Target, the ribonuclease VapC from Actinomycetes: MIVDTSAVIAILFFEPEADEFFDHLASERAVMSAASYVECSVVTDRATTDRFRRPVNPSDLRAYTRRAVDRIVTDLDILISPVTREQADLARTAHRLYGAGSGSPARLNFGDCFSYALAKDTDQPLLYKGTDFDHTDVRIFRR

Starting binder, a nanobody: DVQLQASGGGSVQAGGSLRLSCVASQNIFSTSISGWYRQVPGSQRERVALIFEGLTDYAGSVEGRFTISRDNAKNSIYLQMNNLKPEDSAVYYCRALLKKDYWGQGTQVTVSS

Co-folded model of the target and the binder:
Amino acid sequence: MIVDTSAVIAILFFEPEADEFFDHLASERAVMSAASYVECSVVTDRATTDRFRRPVNPSDLRAYTRRAVDRIVTDLDILISPVTREQADLARTAHRLYGAGSGSPARLNFGDCFSYALAKDTDQPLLYKGTDFDHTDVRIFRR
Amino acid sequence: DVQLQASGGGSVQAGGSLRLSCVASQNIFSTSISGWYRQVPGSQRERVALIFEGLTDYAGSVEGRFTISRDNAKNSIYLQMNNLKPEDSAVYYCRALLKKDYWGQGTQVTVSS
């Protein structure tokens, strides 16, 4: 299965959806786009202490965010797939059809387009949080 | 393979305390997302507490009363439960997620009025 940034972020911030995502990642081999991997770090580097249900010390958060993305990828055995020319072309098409400003209710952002592209290129279902990919033609991993 | 053994459950009166223990057969808690879940028969298993990379998270219903801790030398995690209430009565399961999802067998906690 292909894993979107949103699923990994839900895990890293202890969101309610994380428990379901743990079950799927424990039972299936996961692949993540290299672009989605970078997006995980961008999101965690910008995180503030109020992202957690219980506030945490800012220095503890910074130490956490420096380690947590790599720990998840290693601990869950997530394969990081390079972005190919074909995937880049698929991501460009995804943005035209489903991106912000396209008129689509999907409103895919830059990072979403690479998760879409990898899922389409490999014909694998996508694991994600929320509803944005529901409005695309990508196969969804059972939520 | 890794086995998790949960213990420390029992019966207490409301306002009492218990300490749950979970021992792993290998050193797994230092590198995994680990925690405690509880389940009342007929309900979904609910998250109680998590620990990962030095950060902890608690369910709102137990915050300030329960404390998760880890002892890597003993391959163990603990749940200190203070000021127990009847609604805390459940089977408590420890969990560790690494490359596989490991669950303890559960330990019963019963809190009487």

The site combines aromatic target residues (Phe14, Phe22, Tyr64) with acids (Asp19, Asp23, Asp75) and arginines (Arg54, Arg67, Arg71). All three nanobody CDR loops and part of the framework meet it. Numbering is sequential along each chain, not by an antibody scheme, and mutations are always the binder's. Every structure and outcome here is computed, not measured.

Does binding survive Phe52Leu + Arg95Met intact?

Prediction: No, it weakens greatly, and no reliable pose emerges. In the starting design, binder Phe52 lies against target Phe14, Tyr64 and Arg71, while binder Arg95 pairs with target Asp23. Either loss could be responsible.

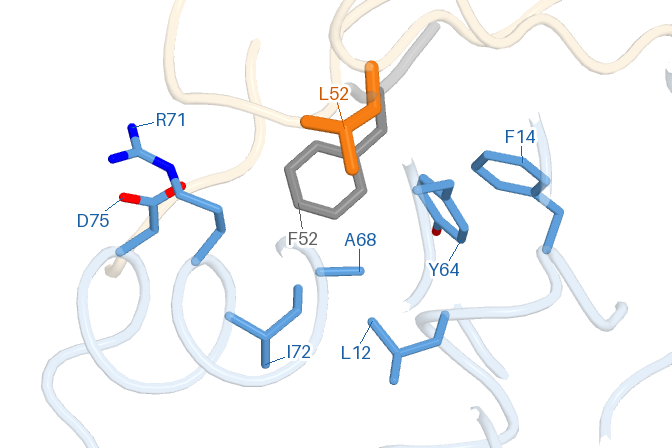
Phe52Leu overlaid on the earlier pose near target Phe14, Tyr64 and Arg71, with old side chains gray, new ones orange and target residues blue. Here and below, any dashes link polar atoms that lie close in one sampled model; the description keeps to bonds found in a majority of the models.

Should Ile33Phe + Ser34Met + Leu98Gly count as a downgrade from the current lead?

Prediction: No, it is essentially a lateral move, and the starting design stays. Binder Phe33 adds contact with target Ile11, Gly98 only grazes target Asp75, and position 34 makes no lasting contact either way.

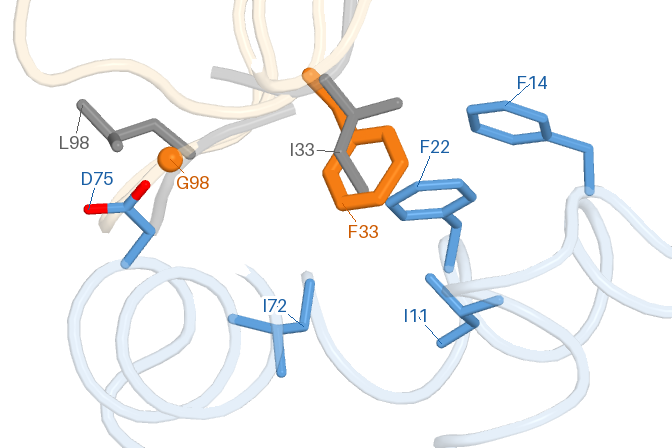
Ile33Phe and Leu98Gly near target Ile11, Phe22 and Asp75.

After Leu97Met + Asp101Ser, does the binder hold the target more or less avidly?

Prediction: More avidly, and this variant becomes the current lead. Binder Asp101 sits close to target Asp23, whereas serine hydrogen-bonds to it. Relief of like-charge repulsion plausibly helps, though Met97, still against target Phe22, may contribute.

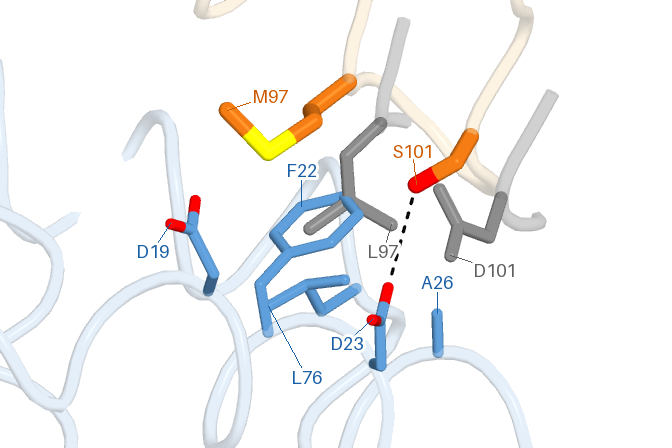
Leu97Met and Asp101Ser near target Phe22 and Asp23.

Does binding come through Leu55Tyr + Leu98Val unharmed?

Prediction: No, it falls sharply. Binder Leu55 nestles among target Phe14, Phe52, Val56, Leu61 and Tyr64, and tyrosine loses Phe14 and Leu61, suggesting a poorer fit. Binder Val98 also gives up contact with target Asp75.

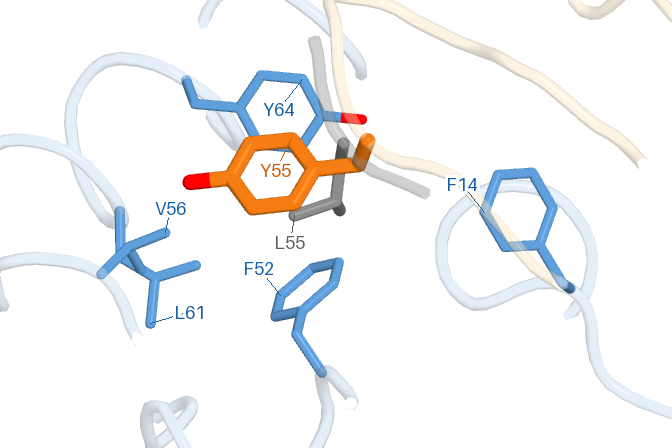
Leu55Tyr among target Phe14, Phe52, Val56, Leu61 and Tyr64.

Is Leu55Asn + Thr56Ser a step down from the current lead?

Prediction: Yes, a downgrade. Binder Ser56 gains a hydrogen bond to target Arg54, but Asn55 loses target Phe14, Val56 and Leu61. A polar amide probably suits this hydrophobic patch poorly.

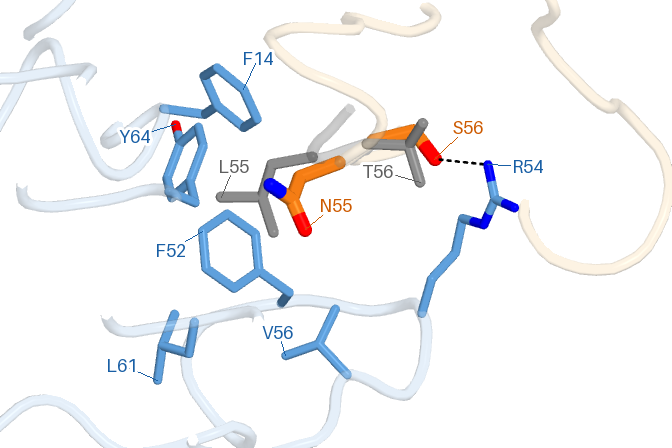
Leu55Asn and Thr56Ser near target Phe14, Arg54 and Tyr64.

With Asp57Trp + Ser101Gly, is binding tighter or looser?

Prediction: Looser, it seems. Despite its bulk, binder Trp57 finds no partner beyond target Phe14, which the aspartate already touches. Glycine cannot make the serine's hydrogen bond to target Asp23, and binder Arg95 loses its salt bridge to target Asp19.

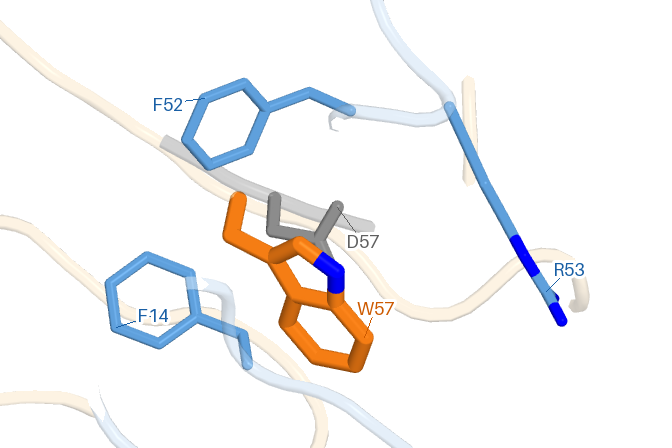
Asp57Trp near target Phe14, Phe52 and Arg53.

Does binding withstand Leu50Ala + Tyr58Lys + Leu98Ile?

Prediction: No, it weakens greatly. Binder Ala50 still meets target Phe14, but with less surface to offer. Lys58 gives up the tyrosine's contact with target Arg54 and brings positive charge toward target Arg53, while Ile98 only brushes target Asp75. Any of these could matter.

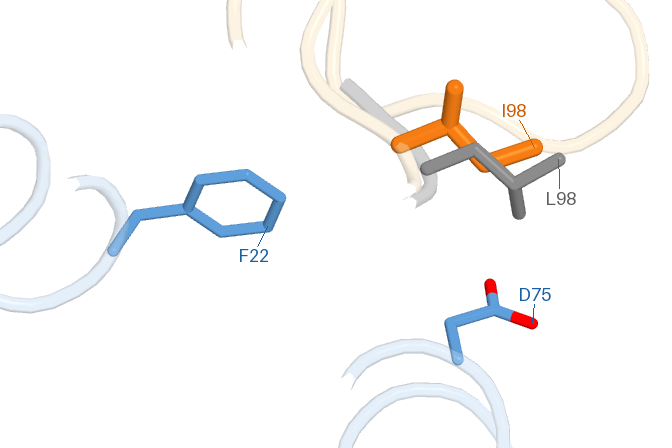
Leu98Ile near target Phe22 and Asp75.

Would Thr31Arg + Leu50Arg + Leu55Trp be a downgrade?

Prediction: Yes, it would. Binder Arg50 bonds to target Asp19 and the Phe14 backbone, but binder Arg47 loses those same interactions, so the new arginine seems merely to displace the old. Position 31 loses its backbone hydrogen bond to target Arg71, while Trp55 keeps the leucine's partners.

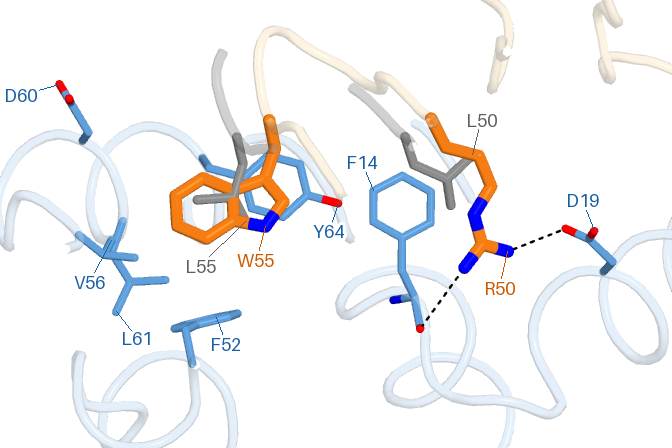
Leu55Trp and Leu50Arg near target Phe14, Asp19 and Tyr64.

After Ile33Arg + Thr56Ile + Lys99Ser, does the binder grip more or less firmly?

Prediction: More firmly, making this the current lead. Binder Ile33 hardly reaches the target, whereas arginine lies along target Ile11 and Phe14 and hydrogen-bonds to the Ile11 backbone. That reach may explain the gain, since Ile56 and Ser99 make only glancing contact. The improvement comes despite losing salt bridging from binder 99 to target Asp77 and hydrogen bonding from binder Ser101 to target Asp23.

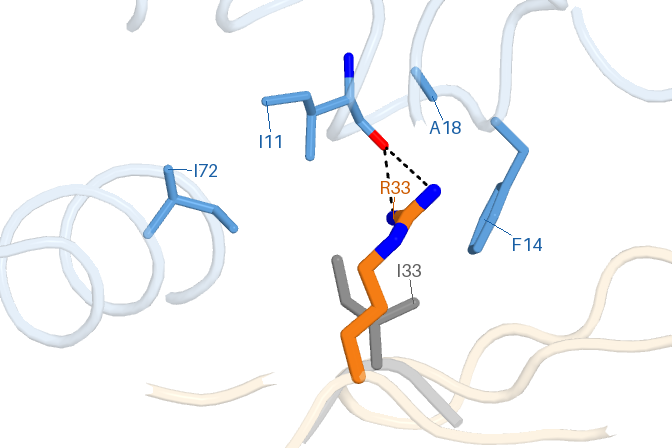
Ile33Arg near target Ile11, Phe14 and Ala18.

Does binding survive Arg33Tyr + Asp57Ser intact?

Prediction: No, it weakens. Binder Tyr33 keeps the backbone bond to target Ile11, and Ser57 still touches target Phe14, so these contacts do not explain the decline. Elsewhere, binder Phe52 and Glu53 slip off target Tyr64.

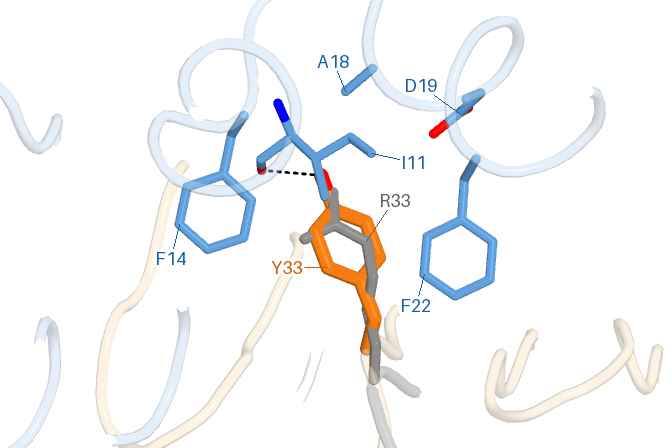
Arg33Tyr near target Ile11, Phe14 and Phe22.

Should Glu53Trp + Met97Trp be considered a downgrade?

Prediction: Yes, a large one. Both tryptophans find new partners, but binder position 53 loses its salt bridges to target Arg67 and Arg71, and binder Arg33 comes away from target Ile11 and Phe14. Added bulk seems a poor exchange for matched charges.

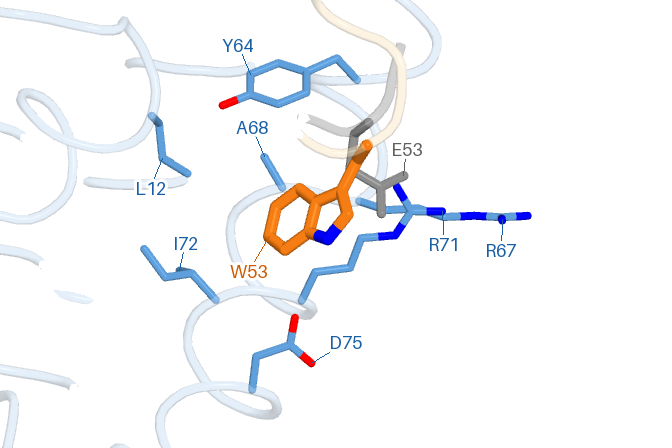
Glu53Trp near target Tyr64, Arg67 and Arg71.

Does Leu50Asn + Leu98Val + Ser99Ile make binding more or less avid?

Prediction: Far less avid. Binder Ile99 gains a backbone hydrogen bond with target Asp75, but Val98 barely reaches that residue. Asn50 sets a polar group against target Phe14, and nearby binder Arg47 loses its salt bridge to target Asp19, which may be costly.

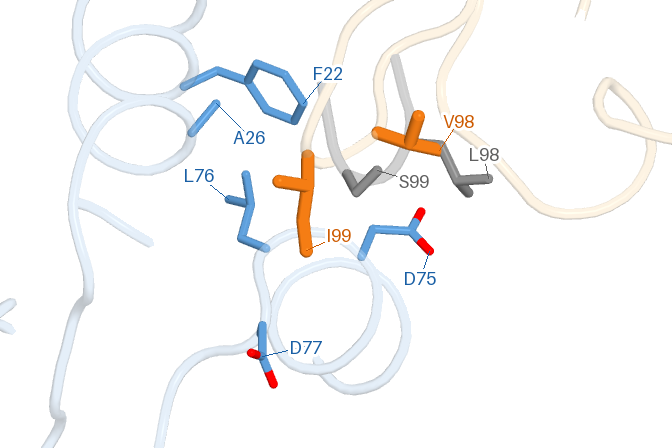
Ser99Ile and Leu98Val near target Phe22, Asp75 and Leu76.

Does binding hold up under Arg33Tyr + Arg95Ile + Met97Leu?

Prediction: No, it drops steeply, leaving no dependable pose. In the current lead, binder Arg95 bridges target Asp19 and Asp23, which isoleucine cannot do. Both variants replacing Arg95 lose their pose, which implicates it, although neither changes it alone.

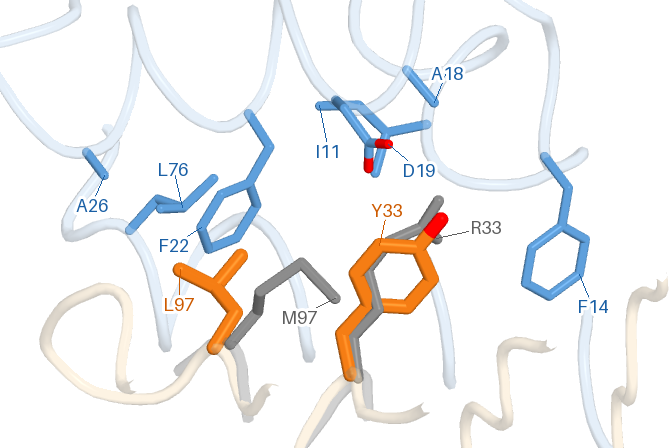
Arg33Tyr and Met97Leu overlaid on the earlier pose near target Ile11, Phe14 and Phe22.

Is Phe52Asp + Leu98Lys a downgrade from the current lead?

Prediction: No, an upgrade, and it takes over as the current lead. Binder Asp52 still touches target Phe14 and Tyr64 and now forms a salt bridge with target Arg71, while Lys98 forms one with target Asp75. Each swaps a hydrophobic group for a complementary charge, so either may help. Binder Arg33 also gains hydrogen bonds to target Tyr64 and the Leu12 backbone.

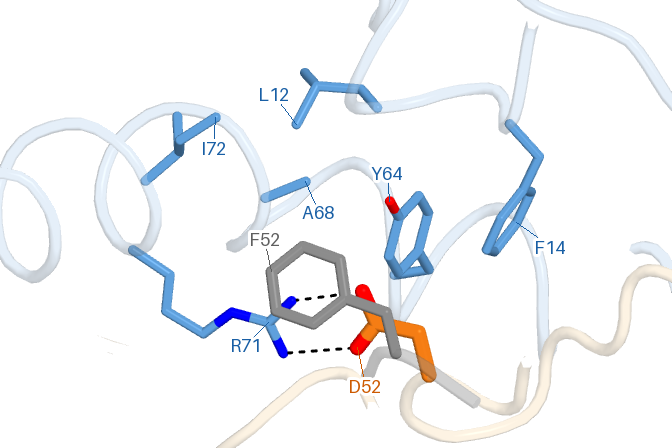
Phe52Asp near target Phe14, Tyr64 and Arg71.

After Arg33Phe + Met97Leu + Ser99Lys, is the target held more or less avidly?

Prediction: Less avidly, it seems. Binder Phe33 touches hydrophobic neighbors but cannot hydrogen-bond to target Tyr64 or the Ile11 and Leu12 backbone. That is the likeliest cost, as contacts at binder 97 and 99 hardly change.

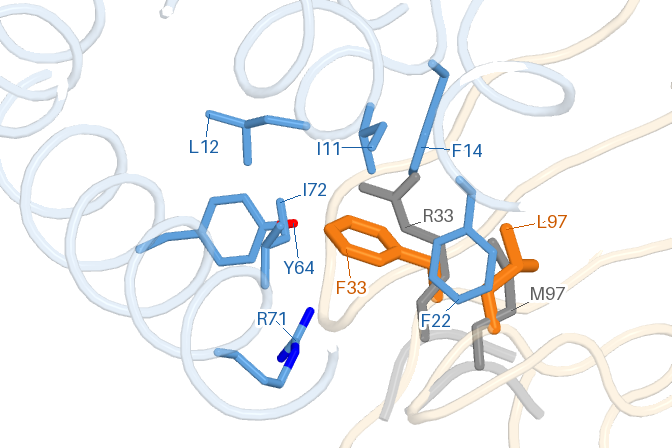
Arg33Phe and Met97Leu near target Ile11, Leu12, Phe22 and Tyr64.

Does binding survive Asp52Glu + Asp57Glu + Ser101Asp intact?

Prediction: No, it weakens greatly. Binder Glu52 keeps the salt bridge to target Arg71, and Glu57 adds one to target Arg53. However, Asp101 puts negative charge back beside target Asp23, and that repulsion is the leading suspect.

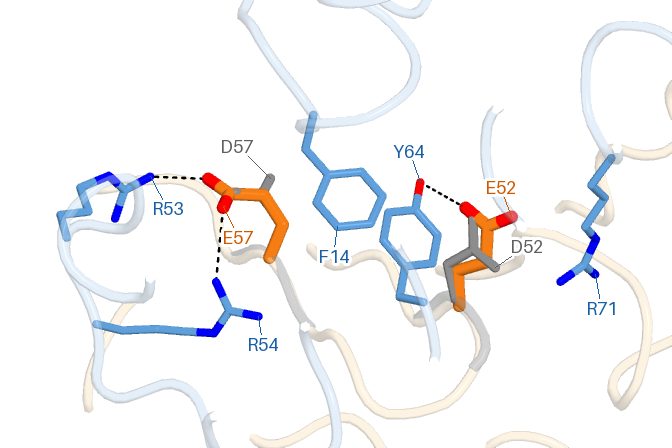
Asp52Glu and Asp57Glu near target Arg53, Tyr64 and Arg71.

Should Gly54Ala + Ile56Thr count as a downgrade?

Prediction: No, essentially a lateral move, so the current lead stands. Binder Ala54 settles against target Asp60, while Thr56 makes no lasting contact. This suggests Ile56 contributes little.

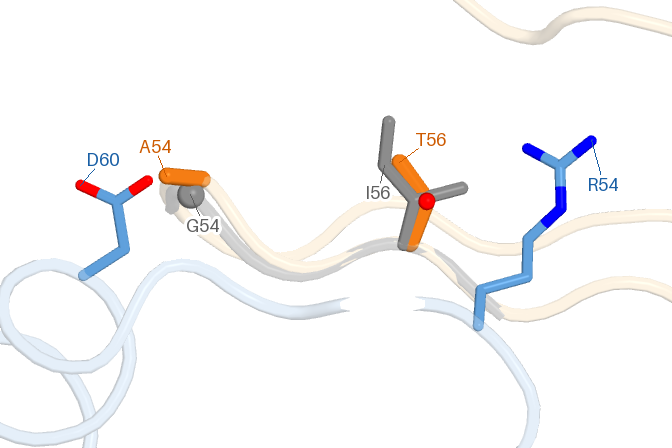
Gly54Ala and Ile56Thr near target Arg54 and Asp60.

The best design overall carries Ile33Arg + Phe52Asp + Thr56Ile + Leu97Met + Leu98Lys + Lys99Ser + Asp101Ser and is predicted to bind far better than the starting nanobody, with a confidently modelled interface.

Its sequence: DVQLQASGGGSVQAGGSLRLSCVASQNIFSTSRSGWYRQVPGSQRERVALIDEGLIDYAGSVEGRFTISRDNAKNSIYLQMNNLKPEDSAVYYCRAMKSKSYWGQGTQVTVSS

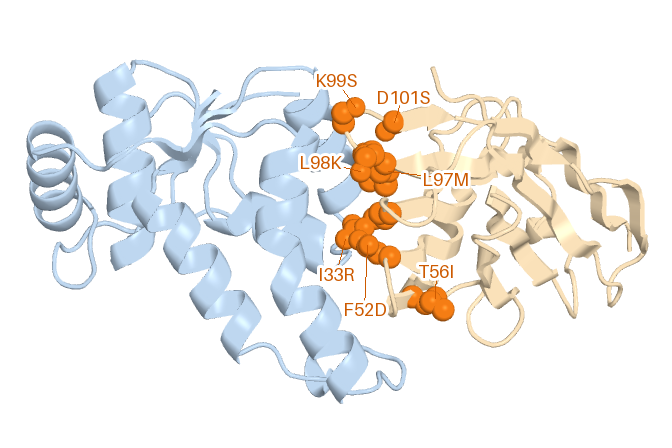
The final complex, with the target pale blue, the binder pale orange and side chains that differ from the start as orange spheres.

Because the mutations come in groups, individual roles remain inferences, but the predictions favor matched charges around a hydrophobic center. Target Asp19 and Asp23 want binder Arg47 and Arg95, with Tyr37 hydrogen-bonding to Asp19. Target Asp75 suits a lysine at binder 98, and target Arg67 and Arg71 suit binder Asp52 and Glu53. At binder 33, the predictions favor arginine, long enough to lie along target Phe14 and bond to the nearby backbone.

They also favor leucines at binder 50 and 55 against target Phe14 and its neighbors, Met97 against target Phe22, Tyr58 against target Arg54, and a neutral serine at binder 101. They argue against an acid beside target Asp23, removing binder Arg95, aromatics in place of Arg33 or Glu53, valine or isoleucine at 98, and an arginine at 50 that competes with Arg47.